The target was a SWIM-type domain-containing protein.

Target sequence: MDSSIVSKIDKSRTYAEEKERVTITSLQASFDGNHNSYRVTFGEAGWNCQCHYFDTRGICSHTMALERILEGMLVEQARPATTV

Starting binder: SLSWEELMERVDEFLMYVLDNADDKEMMELGINIWYDVMSMKRRGEEHKVEEFAEKLEKAKKIFDEYLKRKAQ

Computed backbone of the complex, before any changes:
């Protein structure tokens, strides 16, 4: 009986539950909005999105949605500390 | 006690309010930065610090309320 592939399949199920093992250092995605598709990127410079809302504010529904979808998996980025 | 999910909801609401009312990047960043801080708490293993970040949120709200008062004068 070949237990190697069974062990790998079984391990993959365990790993899938352990999202903290994964650190995404960069990504590129297409995000379908209601009227358009937007290219969304994440990397050393942070998020970028082609939509106008992101261009003016530096955050948008697309980047926030991806933060939620990928919760806990994105590499920590340098930002000013919230010191209030 | 306040859960991370409840804190995140409050941070969402604050960010929405900031983005609807801020006129400059510095005030928008007030909401954006706390949003990222709280969103990434789980990755940093900081789920036990919900009250600490809730205090940061209340301080950010106070700063923003003072900004709105100045703007209305």
């Amino acid at each position: 009986m070949d237990s190697s592939i069974v062990s790998k399949i079984d391990k993959s199920r365990t790993y899938a539950e352990e999202k903290e093992r994964v650190t995404i250092t960069s990504l590129q995605a297409s995000f379908d909005g209601n009227h358009n598709s937007y290219r969304v990127t994440f990397g050393e410079a942070g998020w970028n999105c082609q939509c106008h809302y992101f261009d003016t504010r530096g955050i948008c529904s697309h980047t926030m949605a991806l933060e939620r979808i990928l919760e806990g998996m994105l590499v920590e980025q340098a930002r000013p500390a919230t010191t209030v | 006690s306040l859960s991370w999910e409840e804190l995140m909801e409050r941070v969402d609401e604050f960010l929405m309010y900031v983005l609807d009312n801020a006129d400059d990047k510095e005030m928008m960043e007030l909401g954006i930065n706390i949003w990222y801080d709280v969103m990434s708490m789980k990755r940093r293993g900081e789920e036990h610090k919900v009250e600490e970040f809730a205090e940061k949120l209340e301080k950010a709200k106070k700063i923003f309320d003072e900004y709105l008062k100045r703007k209305a004068q």

All structures were computed models of the complex, and all binding outcomes were predictions rather than measurements.

## Design 1

The binder's Leu19 was mutated to Met, Tyr36 to Lys and Arg43 to Lys. On the target, Leu19 had touched Ile59; Tyr36 had contacted Trp47, Ile59, Glu67 and Arg79; and Arg43 had hydrogen-bonded to Thr23 and the Gly72 and Leu74 backbones.

The combination was predicted to be neutral, so the starting binder remained the baseline. Met19 and Lys36 made only glancing contacts, and Lys43 lost the backbone bonds. A new salt bridge from binder Asp37 to target Arg79 may have compensated.

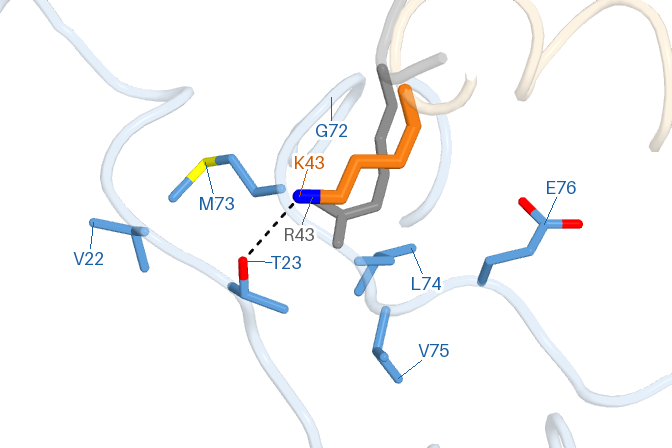
Arg43 to Lys near target Thr23 and Gly72, with the old side chain gray, the new orange and target residues blue. Dashes in these pictures mark polar contacts in a single prediction; some don't hold up in repeat predictions, and the text doesn't count them.

## Design 2

Binder Tyr36, against target Trp47 and Ile59, became Ile, and Arg43, bonded to target Thr23, became Gln. The design ranked far worse. It could not be placed reliably on the target, leaving no contacts to interpret.

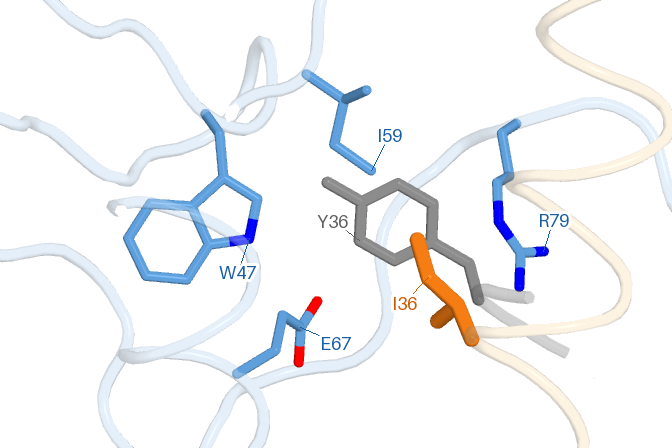
Tyr36 to Ile near target Trp47, Ile59, Glu67 and Arg79.

## Design 3

Binder Ser40, which grazed target Glu76 and Arg79, became Gln, while Arg43, which reached target Thr23, Gly72 and Leu74, became Asn. Predicted affinity was higher, and this became the baseline. Gln40 hydrogen-bonded to target Glu67, and Asn43 kept the Gly72 backbone bond. Glutamine's longer reach plausibly outweighed the contacts lost with arginine.

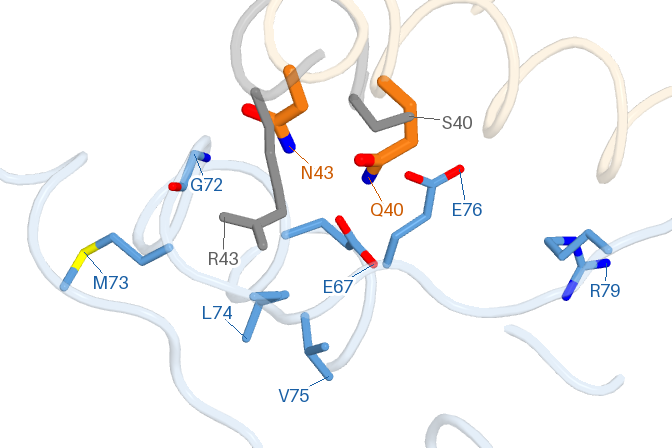
Ser40 to Gln and Arg43 to Asn near target Glu67 and Gly72.

## Design 4

The binder mutations were Leu19 to Trp, Trp35 to Met and Arg44 to Val. On the target, Leu19 had rested against Tyr53, Arg57 and Ile59, Trp35 had covered Met64 and Glu67, and Arg44 had paired with Glu76. The set was predicted to be strongly deleterious. No dependable arrangement emerged, though crowding, reduced packing and lost charge were all possible causes.

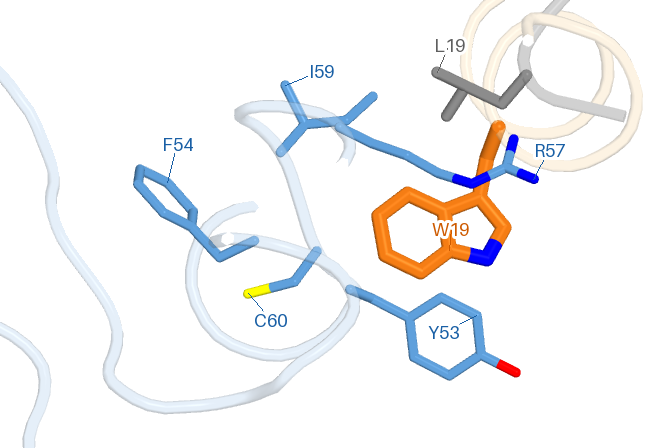
Leu19 to Trp near target Tyr53, Arg57 and Ile59.

## Design 5

Binder Glu9 became Asp, Met28 became Leu and Lys56 became Thr. Glu9 had lacked a stable partner, Met28 had lain against target Arg57, and Lys56 had brushed target Val84. The design ranked higher, and all three mutations were carried forward. The new side chains made little or no contact, but binder Ile34 now met target Thr82, suggesting an indirect benefit.

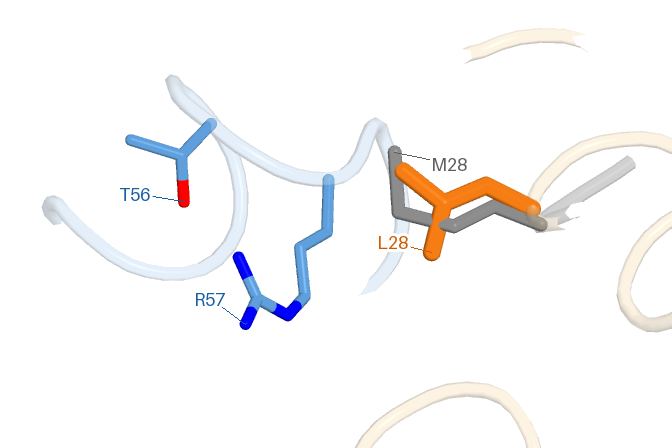
Met28 to Leu near target Thr56 and Arg57.

## Design 6

The binder's Ile32 went to Pro, Tyr36 to Ala and Asn43 to Gln. On the target, Ile32 had touched Ile59, Tyr36 had met Trp47, Glu67 and Arg79, and Asn43 had skimmed Glu71 and Gly72. Predicted affinity was much lower. Gln43 gained backbone hydrogen bonds, but alanine gave up the ring's packing, and proline probably strained the binder's second helix.

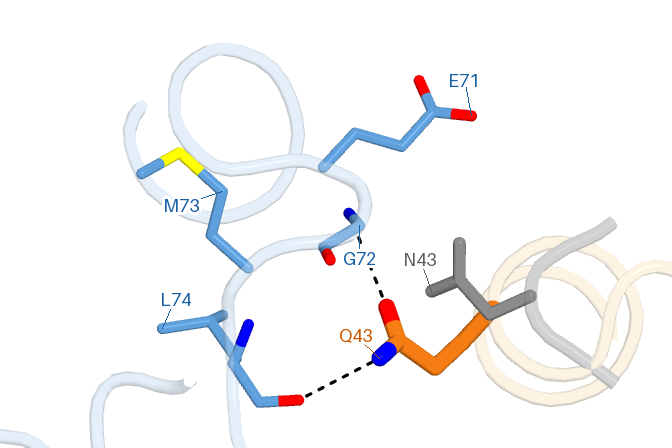
Asn43 to Gln near target Gly72 and Leu74.

## Design 7

Binder Ala22, a loop residue without lasting contacts, and Ile32, against target Ile59, both became Met; Asp37, hydrogen-bonded to target Thr82, became Gln. This ranked far lower than the baseline. Met22 grazed target Arg57, and the other two positions kept their partners, so the contacts did not explain the drop.

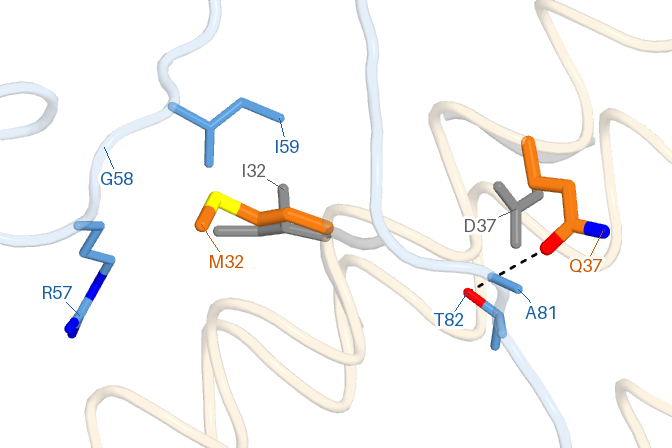
Ile32 to Met and Asp37 to Gln near target Ile59 and Thr82.

## Design 8

Binder Leu15, lightly touching target Ile59 and Met64, became Trp, and Lys42, salt-bridged to target Glu71, became Asn. The pair was predicted to be highly deleterious. The binder's placement was uncertain; tryptophan may have been too bulky, and asparagine could not supply lysine's charge.

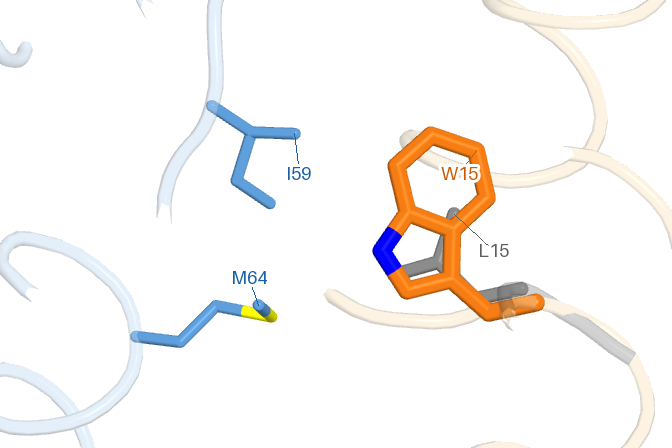
Leu15 to Trp near target Ile59 and Met64.

## Design 9

The mutations were binder Leu15 to Met, Leu30 to Ile and Asn43 to Pro. All had made faint target contacts: Leu15 with Ile59 and Met64, Leu30 with Val84, and Asn43 with Glu71 and Gly72. The result ranked much worse. Pro43 had no consistent partner, and neighboring Lys42 lost its salt bridge, perhaps because proline distorted the helix.

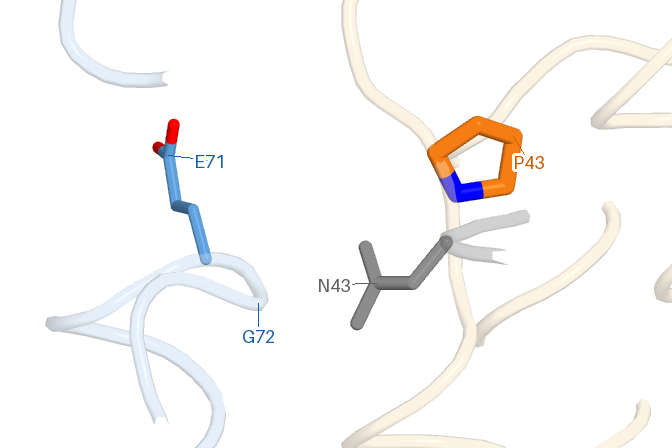
Asn43 to Pro near target Glu71 and Gly72.

## Design 10

Binder Met8 became Gln and Ala60 became Arg; they had just reached target Arg68 and Val84, respectively. Predicted affinity was far lower. Gln8 disengaged, while Arg60 lay against target Thr82. Binder Leu19, Ile34 and Met39 all lost packing contacts, suggesting an unfavorable shift across the interface.

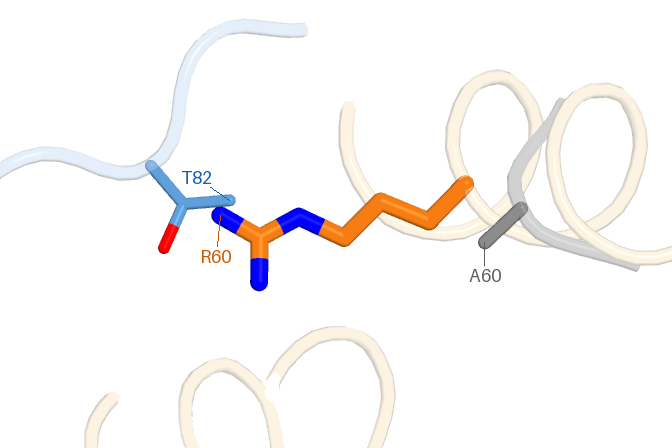
Ala60 to Arg near target Thr82.

## Design 11

Binder Met39, resting on target Arg68, became Asn, and Ala60, at the edge of target Val84, became Lys. The design ranked much lower. Asn39 scarcely reached the target, and Lys60 found no partner. Short, polar asparagine was probably a poor match for the hydrocarbon stretch of Arg68.

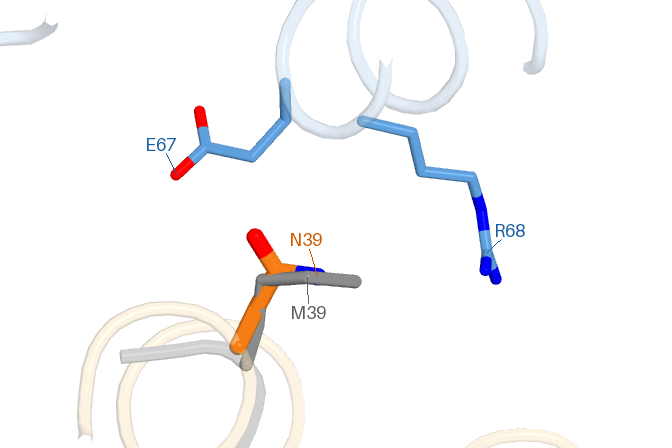
Met39 to Asn near target Glu67 and Arg68.

## Design 12

The binder's Ile32 to Asp and Ala60 to Leu replaced residues that packed against target Ile59 and brushed target Val84, respectively. Together they were predicted to be severely deleterious. No trustworthy complex resulted, possibly because burying a charge against hydrophobic Ile59 was costly.

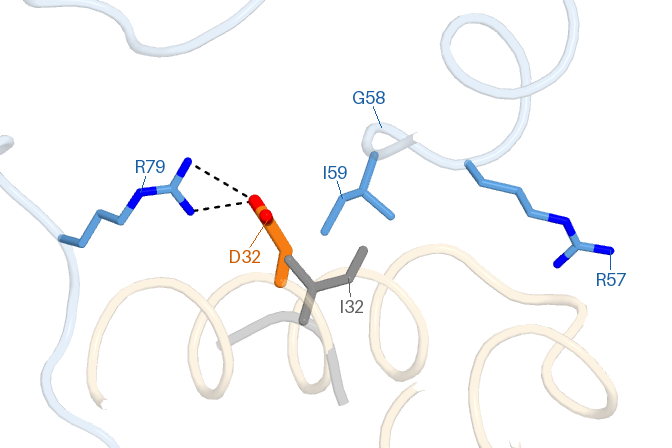
Ile32 to Asp near target Arg57 and Ile59.

## Design 13

Binder Met39, against target Arg68, became Phe, and Asn43, loosely touching target Glu71 and Gly72, reverted to Arg. This ranked worse. Phe39 spread over target Glu67, Arg68 and Glu71, and Arg43 regained bonds to target Thr23 and Gly72. However, binder Leu19 lost packing with target Arg57 and Ile59, so gains at one end may have cost the other.

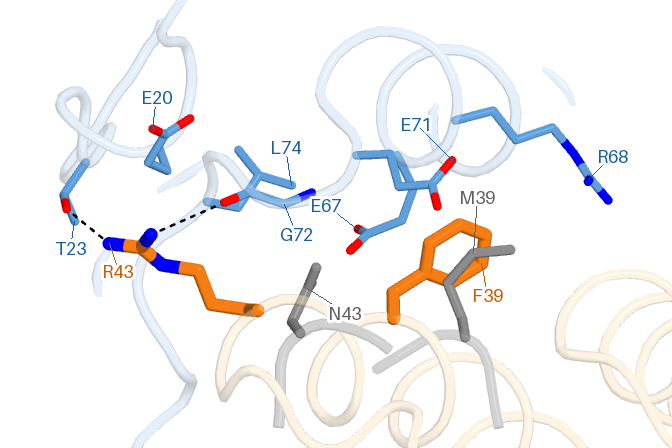
Met39 to Phe and Asn43 to Arg near target Thr23, Arg68 and Gly72.

## Design 14

Binder Trp35, covering target Met64 and Glu67, and Ala60, grazing target Val84, both became Tyr. Predicted affinity was sharply lower. Tyr60 met target Thr82, and Tyr35 hydrogen-bonded to target Arg68, but binder Ile34, Met39 and Lys59 lost packing. The new contacts apparently displaced more useful ones.

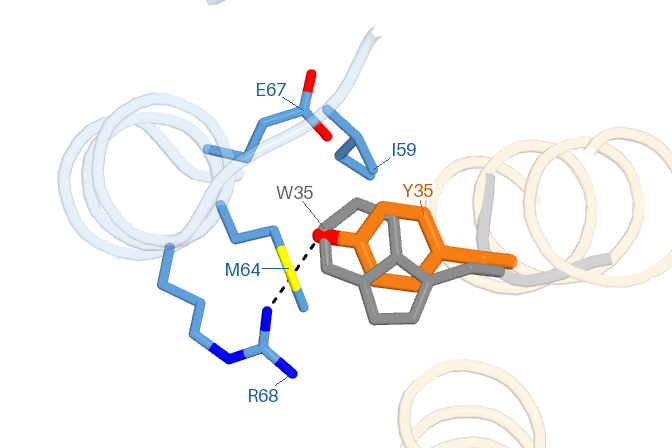
Trp35 to Tyr near target Met64, Glu67 and Arg68.

## Design 15

Binder Gln40, hydrogen-bonded to target Glu67, became Tyr, and binder Thr56, just reaching target Val84, became Ile. The pair was predicted to be beneficial and joined the baseline. Tyr40 kept the bond while packing against target Glu67 and Glu76, and Ile56 settled onto Val84. The added nonpolar surface likely outweighed the loss of binder Lys42's salt bridge and Tyr36's contact with target Trp47.

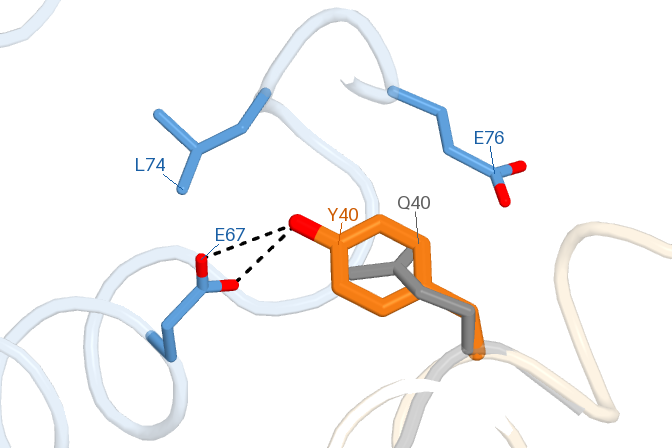
Gln40 to Tyr near target Glu67 and Glu76.

## Design 16

The binder's Leu28 went to Ile, Trp35 to Tyr and Tyr40 to Ile. On the target, Leu28 had skimmed Thr56 and Arg57, Trp35 had covered Met64 and Glu67, and Tyr40 had engaged Glu67 and Glu76. The combination ranked far worse. Ile40 kept only the Glu76 contact, although binder Tyr35 and Tyr36 now bonded to Glu67. As in design 14, binder Met39 lost its packing, hinting that Tyr35 disturbed this patch.

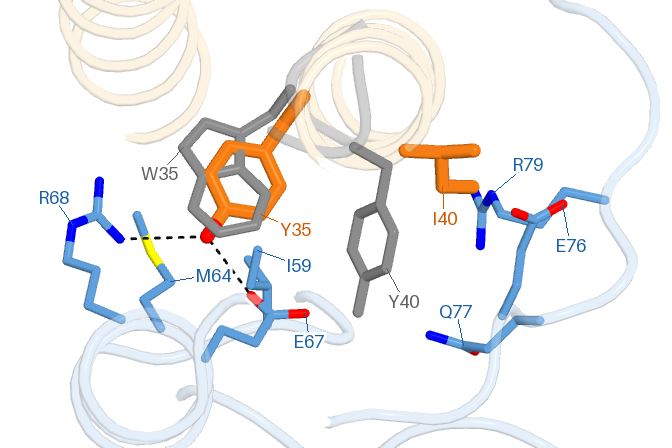
Trp35 to Tyr and Tyr40 to Ile near target Met64, Glu67 and Glu76.

## Design 17

Binder Asp12, salt-bridged to target Arg68, became Glu, and Tyr40, against target Glu67 and Glu76, became Asp. Predicted affinity was lower. Glu12 preserved its bridge, and Asp40 formed one with target Arg79 but sat close to both target glutamates. Repulsion and lost ring packing were the likely costs.

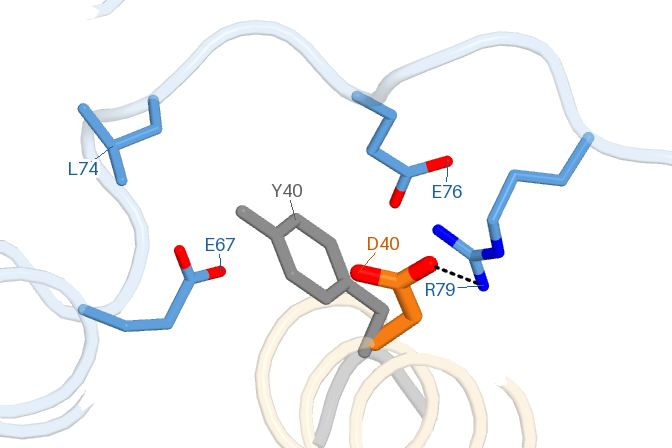
Tyr40 to Asp near target Glu67, Glu76 and Arg79.

## Design 18

Binder Met39, on target Arg68, became Trp, while Tyr40, bonded to target Glu67, became Pro. The design ranked far lower. Trp39 made broad contact, but Pro40 made almost none, and binder Asp12 lost its salt bridge. Helix distortion or crowding around Arg68 could have been responsible.

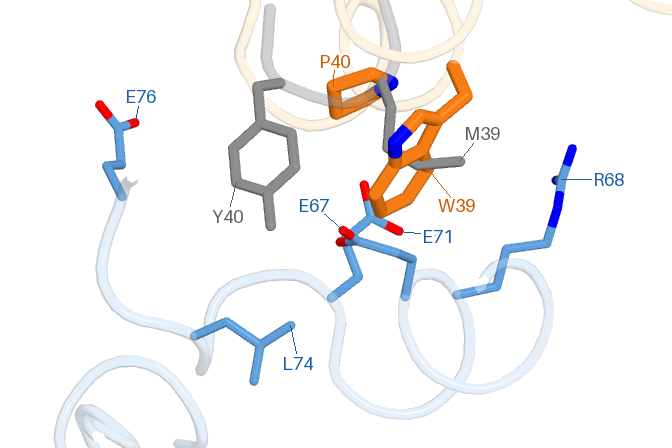
Met39 to Trp and Tyr40 to Pro near target Glu67, Arg68 and Glu71.

## Design 19

Leu replaced both binder Arg44, salt-bridged to target Glu76, and binder Lys59, which lay against target Val84. These mutations were predicted to be strongly deleterious. The modeled complex was too uncertain to interpret, though removing the charge facing Glu76 was a plausible cause, as in design 4.

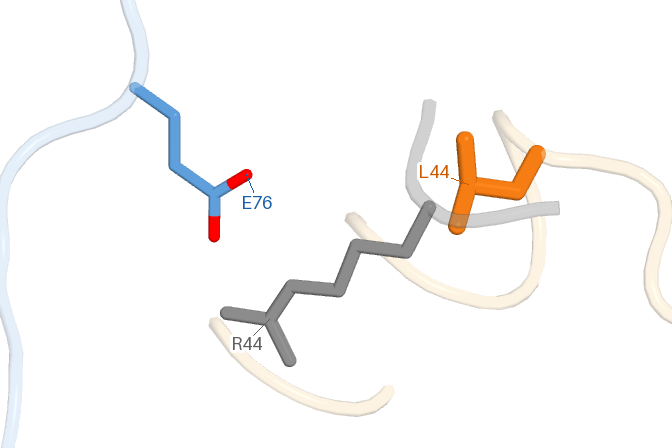
Arg44 to Leu near target Glu76, overlaid on the baseline's pose.

## What the predictions favored

Design 15 was best overall and ranked far better than the starting binder. It carried Glu9 to Asp, Met28 to Leu, Ser40 to Tyr, Arg43 to Asn and Lys56 to Ile.

Final binder: SLSWEELMDRVDEFLMYVLDNADDKEMLELGINIWYDVMYMKNRGEEHKVEEFAEILEKAKKIFDEYLKRKAQ

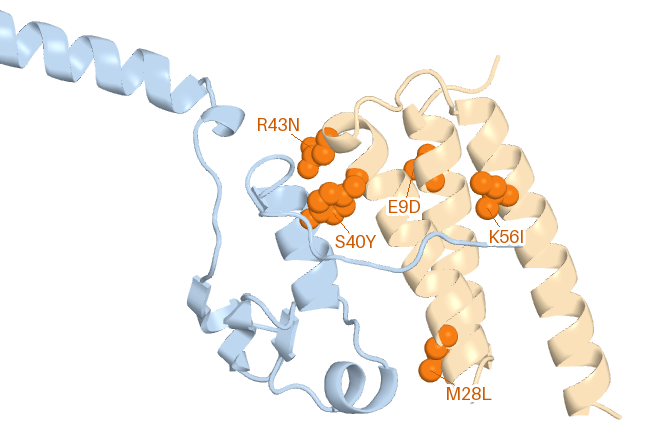
The final complex, with the target pale blue, the binder pale orange and mutated side chains as orange spheres.

Because mutations always came in groups, preferences at single positions remained inferences. The predictions favored a hydrophobic center: aliphatic Leu19 and Ile32 on target Ile59, aromatic Trp35 and Tyr36 across target Met64, Glu67 and Arg79, and flexible Met39 along target Arg68. Binder position 40 suited an uncharged hydrogen-bond donor reaching target Glu67, such as Tyr. On the binder's third helix, Ile56, Lys59 and Ile63 offered nonpolar surface to target Val84.

Around that center, the favored designs kept acidic Asp12 opposite target Arg68, basic Arg44 opposite target Glu76, and Asp37 bonded to target Thr82. The predictions disfavored binders with proline in the second helix, acid at positions 32 or 40, tryptophan at 15 or 19, larger residues at 60, or replacements for Trp35, Met39 or Arg44. Extra local contacts often came with losses elsewhere and did not by themselves signal higher predicted affinity.